Editing a minibinder against triosephosphate isomerase

The target is a eukaryotic triosephosphate isomerase, possibly one domain of it: MLKDLGIEWVILGHSERRHIFGESDQLIAEKVVHCLENHVNVIFCIGEKLEEREAGKTKEVNFRQMQALVDKKVDWTNIVIAYEPVWAIGTGKTATPEQAQEVHLWIREFLKEKVSADVAEKTRIIYGGSVTAENCRDLGKKPDIDGFLVGGASLKPDFIKIINARK

The starting binder is: RPRPFLVVIYHDLANGLRVTLFVERNLDTGRVRATVVVTEIRTERIVKAVRLKLDPENPAESAVEQWMEFIRRYQ

Folding the sequences together gives this model.
Amino acid sequence: MLKDLGIEWVILGHSERRHIFGESDQLIAEKVVHCLENHVNVIFCIGEKLEEREAGKTKEVNFRQMQALVDKKVDWTNIVIAYEPVWAIGTGKTATPEQAQEVHLWIREFLKEKVSADVAEKTRIIYGGSVTAENCRDLGKKPDIDGFLVGGASLKPDFIKIINARK
Amino acid sequence: RPRPFLVVIYHDLANGLRVTLFVERNLDTGRVRATVVVTEIRTERIVKAVRLKLDPENPAESAVEQWMEFIRRYQ
Repeated sequence: MLKDLGIEWVILGHSERRHIFGESDQLIAEKVVHCLENHVNVIFCIGEKLEEREAGKTKEVNFRQMQALVDKKVDWTNIVIAYEPVWAIGTGKTATPEQAQEVHLWIREFLKEKVSADVAEKTRIIYGGSVTAENCRDLGKKPDIDGFLVGGASLKPDFIKIINARK
Repeated sequence: RPRPFLVVIYHDLANGLRVTLFVERNLDTGRVRATVVVTEIRTERIVKAVRLKLDPENPAESAVEQWMEFIRRYQ
């Protein structure tokens, strides 16, 4: 038996899937439904590219990606949202804690409007952009950043600070 | 009711595997649990999932230390 109810998680919709493998919003949402039907919990990844942010479309892009799940009428109990601003990867640009919080709040407000206040309050929204020893405390203080998604290459002596930033 | 507050991803590209640590907190009790999940990158199929036994004094740090040892198998 490879699955126990409520213990397994998978990551879907990661930027690599969307932008290298070309997976559509609809395909990713179908994968989410499939995993939930098989009792696998989901980290659902969203985020905008640089050109989309520079064009003032950050809200529009993230809400489009979220709407695919809303349209499937999923059970949000077993979904965690990860916001990954794709534009910070490999560009030398880093989202400020304030920029990250702004988008996290928008995502929570979207859930309140499109799903329910209960789902908006209970759904965890974690930050998957650049998290470092220097910014993790400020990120962790933000009311709508519920945790972190980080790459294993970031595991350095100061990683303990990242772990403790959400205490 | 536990929900992840720390997710750590390691990619073993030579074998096409993603090894992910999920550290979760039960919001009612404050208890921490941690799971390591190995998936095939191409198919996203779960190959293995392991619940970690954590040090109750420092559960998140214990989870990361055990995960670091776990991923040595994939390096």

All structures and binding outcomes here are computed predictions, not measurements.

Problem: The binder takes R to Y at position 33 and V to L at position 47. R33, on strand 3, hydrogen-bonds to the backbone of target G6, while V47, on strand 4, grazes target L2. Would these edits disrupt binding?

Solution: No, predicted binding improves, and this becomes the working design, the base for further edits. Neither new residue holds a steady contact, but binder F5, R25 and E61 gain contacts with target V80, I163 and N164, respectively. The benefit may be indirect and cannot be assigned to either edit.

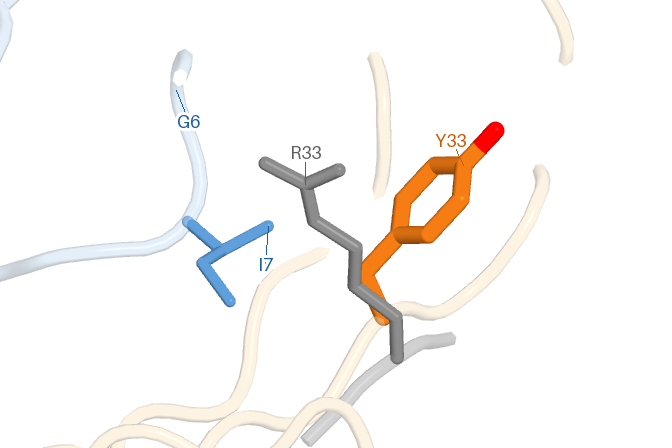
R to Y at position 33 near target G6 and I7, with the old side chain gray, the new orange and target residues blue. Throughout, dashed lines are the polar contacts of just the one model drawn; the text counts only contacts that most of the models share.

Problem: The edits are P to A at position 4 and F to W at position 5. Loop residue P4 rests against target I162 and I163; F5, on strand 1, meets target W9, I43, V80 and R124. Is this variant tighter or looser than the working design?

Solution: Looser, by prediction, so both edits are dropped. A4 only brushes target D146, and W5 keeps its backbone hydrogen bonds but loses target I43. Reduced hydrophobic packing at either position could be responsible.

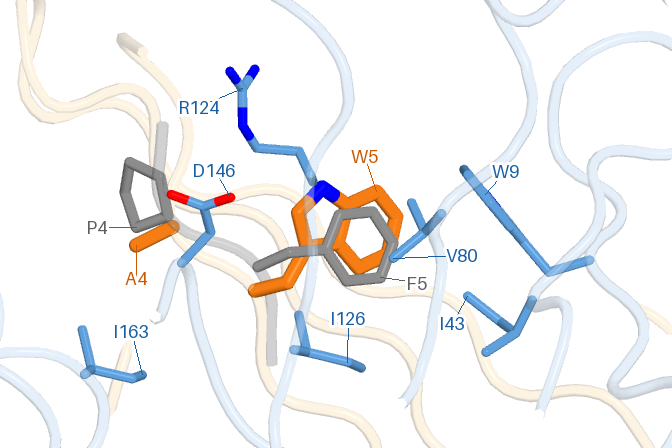
P to A at position 4 and F to W at position 5, with target W9, I43, D146 and I163.

Problem: Strand 4 takes K to S at position 48 and R to E at position 51. K48 skims target L2, and R51 leans on target I7. Characterise the binding outcome.

Solution: Predicted binding is essentially unchanged, and neither edit is kept. S48 has no lasting contact, while E51 still meets target I7, suggesting that this contact does not depend on charge.

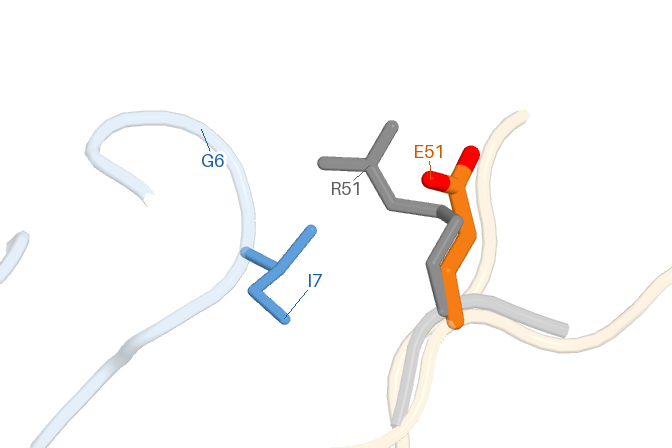
R to E at position 51, beside target G6 and I7.

Problem: Which way does affinity move with D to E at position 28 and R to K at position 45, both loop sites without steady target contact?

Solution: Predicted affinity stays about level, and the working design stands. Neither replacement engages the target, though binder V7 loses target I126. Preserving charge away from the interface probably changes little.

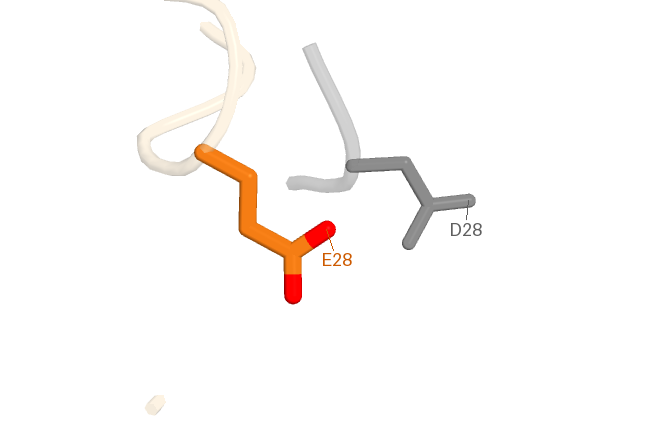
D to E at position 28, with the old binder overlaid on the new pose and no target residue close enough to draw.

Problem: This trial makes R to Q at position 45, a loop site clear of the target, and A to I at position 49, where the strand 4 alanine touches target I7. Could you tell me whether affinity improves?

Solution: No, predicted affinity drops, and the pair is discarded. Q45 stays clear, while I49 meets target E8 instead of I7. Binder I46 loses target E8, and binder R25 and A60 lose target I163. The bulkier isoleucine may displace its neighbours, although its effect is not isolated.

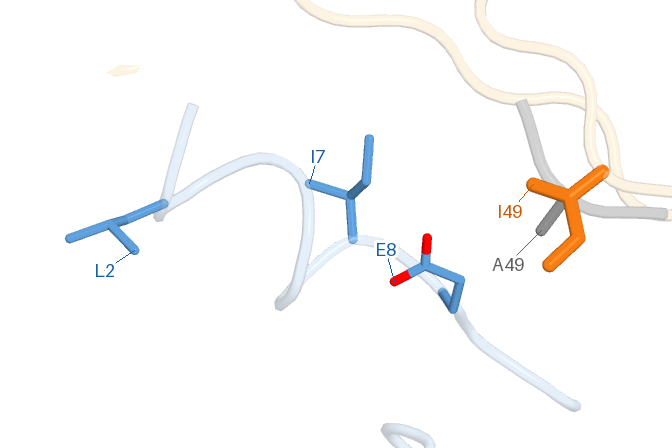
A to I at position 49, with target L2, I7 and E8.

Problem: Two loops change, with R to N at position 3 and L to V at position 27. R3 lies against target R124; L27 has no regular partner. Would binding be disrupted?

Solution: No, modelled binding looks undisturbed, but the edits are not retained. N3 only grazes target R124 and D146, and V27 remains unengaged. The arginine's packing seems dispensable in this pose.

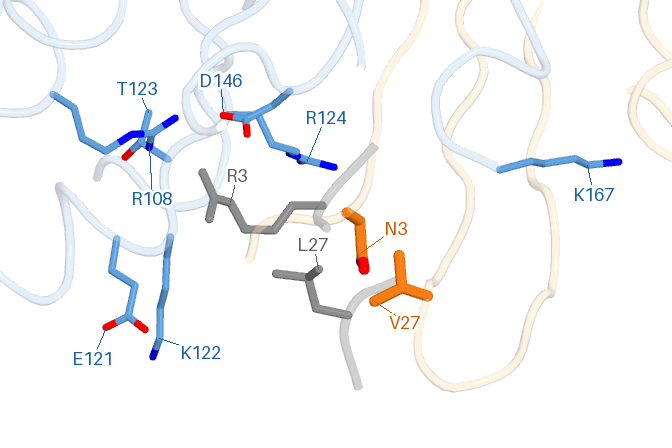
R to N at position 3 and L to V at position 27, with target R124, D146 and K167.

Problem: One loop takes L to I at position 27 and T to P at position 29. Neither original residue consistently touches the target. Relative to the working design, is the variant tighter or looser?

Solution: It is predicted to be looser and is set aside. The new residues make no steady contact either, so local contacts offer no explanation. Proline may restrict the loop and disturb the sheet: among other rearrangements, binder I9 loses its backbone hydrogen bond to target G152.

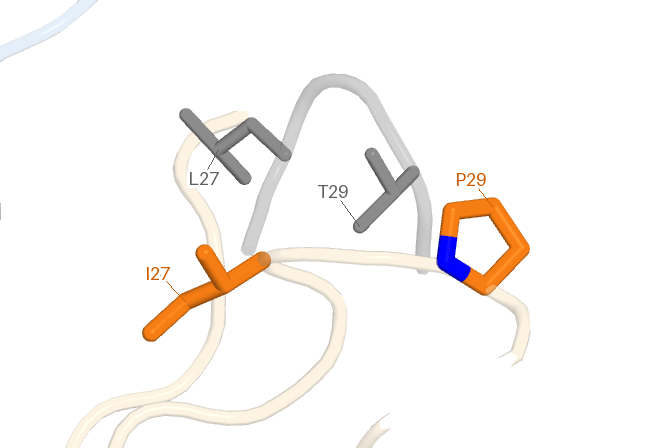
L to I at position 27 and T to P at position 29, with the old binder overlaid on the new pose and no target residue in range.

Problem: The edits are I to P at position 9 and T to I at position 35. I9, on strand 1, touches target I11 and L149 and forms backbone hydrogen bonds with target V150 and G152. T35, on strand 3, meets target I7. How would you characterise the outcome?

Solution: Predicted binding improves, and both edits enter the working design. I35 keeps target I7, while P9, which lacks a backbone NH, keeps only target L149. The pose shifts, bringing binder R1 against target R108, E121 and K122. The new seating or a better hydrophobic match at position 35 may outweigh the lost bonds.

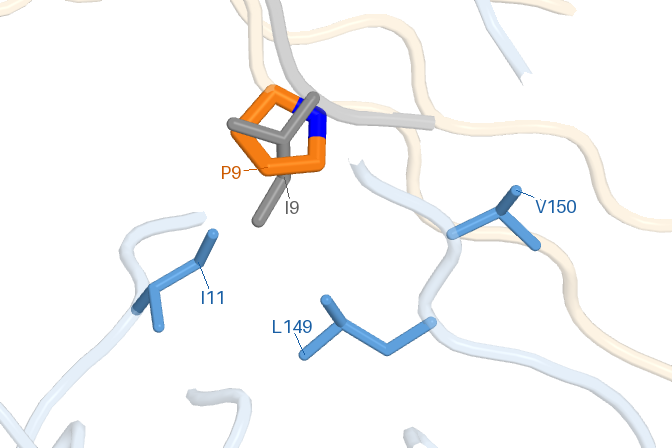
I to P at position 9, with target I11, L149 and V150.

Problem: Binder L6, on strand 1, contacts target F148 and I163; binder F22, on strand 2, contacts target W9 and I43. Where does affinity move with L to M at position 6 and F to I at position 22?

Solution: Hardly anywhere, by prediction, so the working design remains. M6 adds target G147 and I162, while the smaller I22 loses target I43. Both sites appear to tolerate another hydrophobic shape.

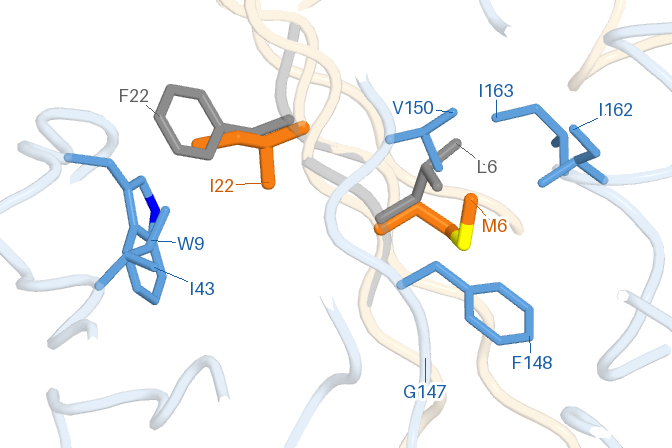
L to M at position 6 and F to I at position 22, with target W9, I43, F148 and I163.

Problem: Now L to M at position 6 accompanies E to D at position 61. L6 touches target F148 and I163, and E61, on the helix, touches target I160. Would you kindly say whether affinity improves?

Solution: No, computed affinity is steady, and neither edit is adopted. M6 trades target F148 for V150 and I162, and D61 still reaches target I160. The exchanged hydrophobic contacts are probably of similar worth.

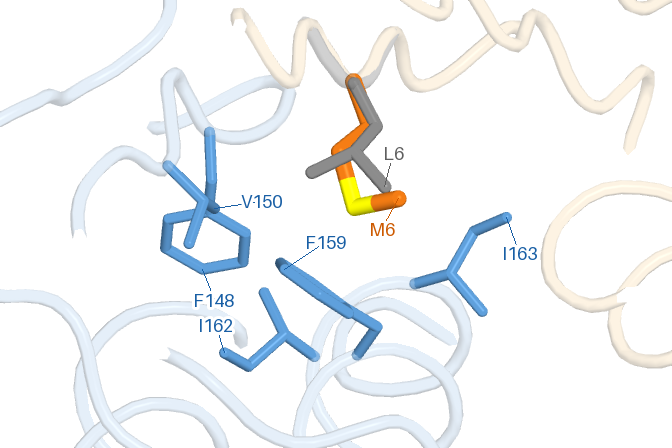
L to M at position 6, with target F148, V150, I162 and I163.

Problem: Binder L21, on strand 2, has no stable target contact. Would L to K at position 21 disrupt binding?

Solution: No, predicted binding is much the same, and the edit is not kept. K21 meets target F159, plausibly through its hydrocarbon stem. The pose shifts, and binder R3 replaces binder R1 beside target R108 and E121, perhaps an even exchange.

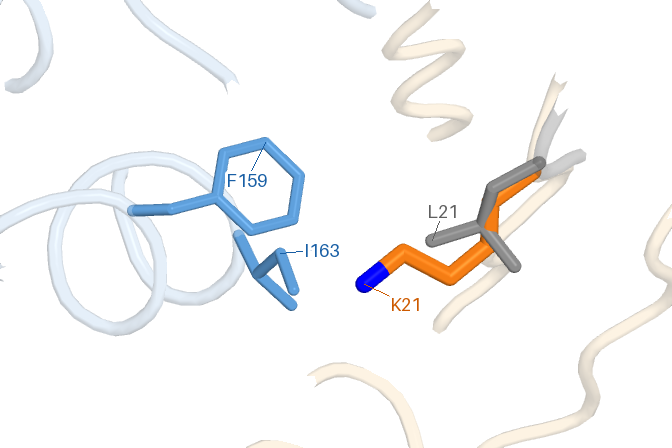
L to K at position 21, with target F159 and I163.

Problem: The edit is R to Q at position 1. This terminal arginine forms salt bridges with target E121, D144 and D146, hydrogen-bonds to the backbone of target E121 and P143, and sits near the like charge of target R108. Is the variant tighter or looser than the working design?

Solution: Tighter, by prediction, and it becomes the working design. Q1 makes no steady contact, but the pose shifts and binder R3 takes over the acidic site. Removing a competing arginine may let the adjoining strand settle more favorably.

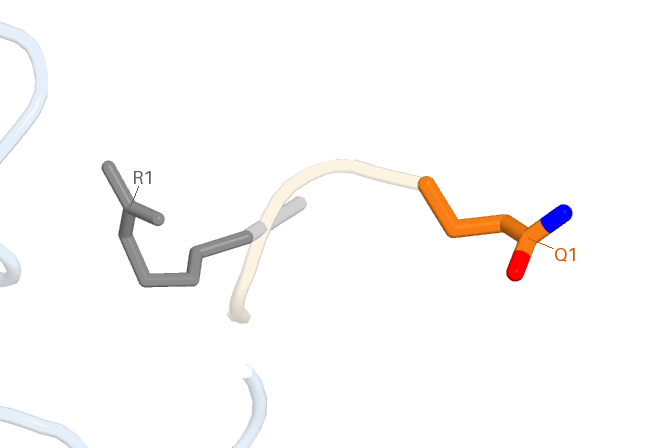
R to Q at position 1, with the old binder overlaid on the new pose and no target residue near enough to show.

Problem: This trial makes F to M at position 22 and E to K at position 61. F22 lies against target W9 and I43, and E61 against target I160. Characterise the result.

Solution: Modelled binding is about equal, so the working design stays. M22 retains both partners and adds target L2; K61 retains target I160. Flexible methionine apparently substitutes for the ring, and charge seems unimportant at position 61.

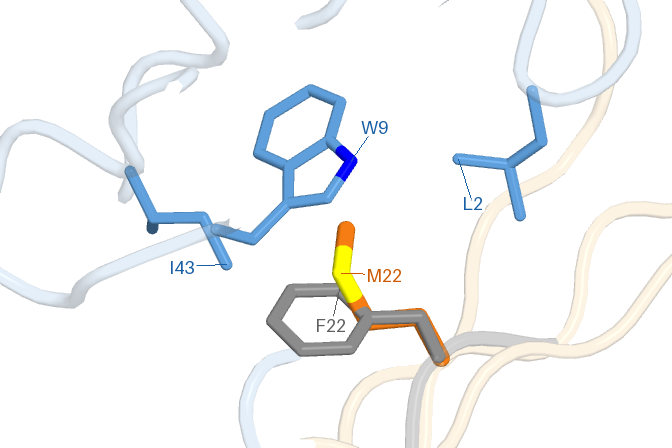
F to M at position 22, with target L2, W9 and I43.

Problem: Binder P9 now rests on target F159. Binder E24, on strand 2, touches target M1 and L2, hydrogen-bonds to the latter's backbone and forms a salt bridge with target R124. Which direction does affinity take with P to D at position 9 and E to D at position 24?

Solution: Predicted affinity falls steeply, and the edits are rejected. D9 meets target I11 and makes a backbone hydrogen bond with target V150, while the shorter D24 keeps only its salt bridge. The pose shifts, and binder R3 loses its hydrogen bond to target E121. A charge on a hydrophobic surface, lost reach at position 24, or both may be to blame.

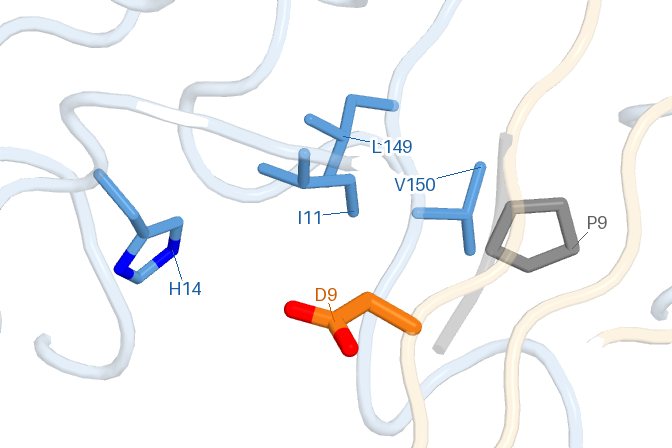
P to D at position 9, with the old binder overlaid on the new pose beside target I11, H14, L149 and V150.

Problem: Binder I71, on the helix, scarcely reaches target L155. Might I ask whether I to F at position 71 improves affinity?

Solution: No, expected affinity holds level, and the edit is left out. The larger ring does settle against target L155, but binder W67 and M68 already touch that residue, so more packing may add little.

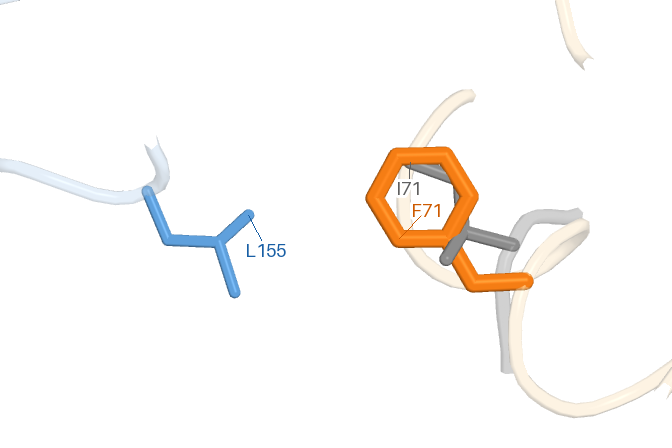
I to F at position 71, beside target L155.

Problem: Strand 2 takes T to S at position 20 and R to K at position 25. T20 brushes target I11; R25 hydrogen-bonds to target N164 and lies against target K167. Would this disrupt binding?

Solution: No, computed binding looks undisturbed, and the working design stands. S20 still brushes target I11, while K25 makes only glancing contacts. The arginine's hydrogen bond appears to contribute little.

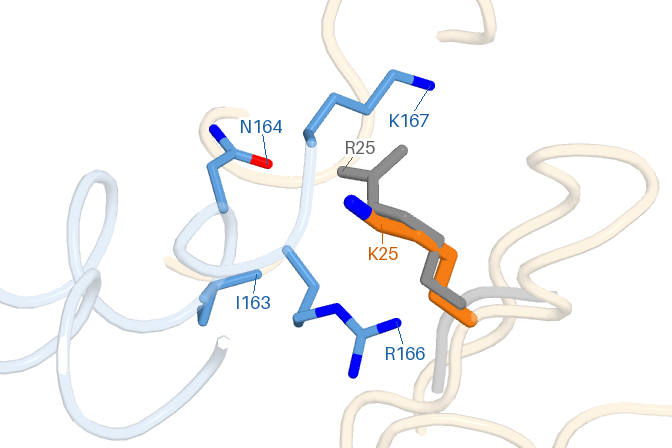
R to K at position 25, with target I163, N164, R166 and K167.

Problem: Binder V7, on strand 1, sits against target F148 and I163. Does V to S at position 7 give a tighter or looser binder than the working design?

Solution: Neither; predicted affinity roughly matches, and valine stays. The small, polar S7 keeps only target I163. New contacts from the binder's helix to target K156, including a salt bridge from binder E65, may compensate.

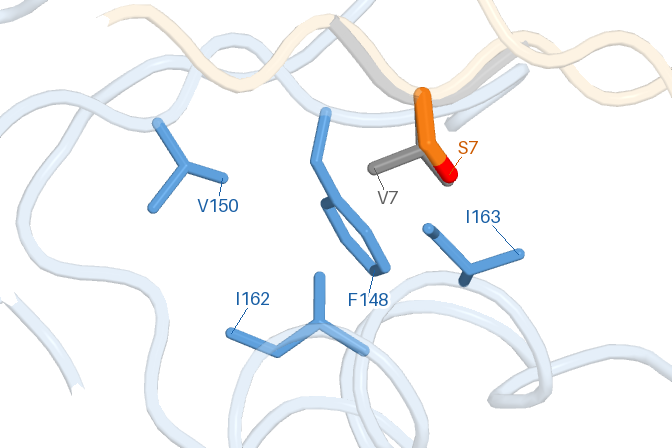
V to S at position 7, with target F148, V150, I162 and I163.

The best design overall is predicted to bind far better than the start, with a confidently modelled interface. It carries R to Q at position 1, I to P at position 9, R to Y at position 33, T to I at position 35 and V to L at position 47.

Its sequence is: QPRPFLVVPYHDLANGLRVTLFVERNLDTGRVYAIVVVTEIRTERILKAVRLKLDPENPAESAVEQWMEFIRRYQ

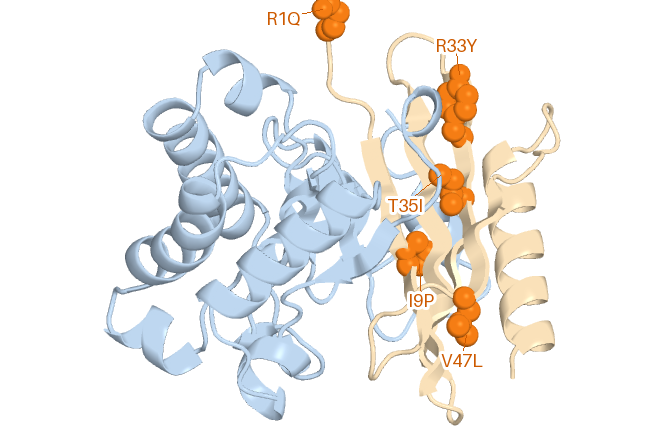
The final complex, with the target pale blue, the binder pale orange and side chains that differ from the start as orange spheres.

The predictions favor a binder strand that pairs with the target's backbone, here through binder L6, V8 and Y10 against target D146, F148 and V150. Nonpolar side chains surround this pairing: binder F5 on target F148, binder P9 on target F159, and phenylalanine or methionine at position 22 on target W9 and I43. In the final pose, binder Y33 and I35 cover target L2 and I7, and binder W67 and M68 cover target L155.

Around that core, the predictions favor one arginine near the binder's N terminus, at position 3, for target E121, D144 and D146. Glutamates supply further salt bridges, from position 24 to target R124 and from the unedited position 44 to target R17 and K31.

They disfavor aspartates at positions 9 and 24 most strongly. They also disfavor alanine at 4 with tryptophan at 5, isoleucine at 27 with proline at 29, and glutamine at 45 with isoleucine at 49. Each warning applies to the pair, since none of these edits is tried alone.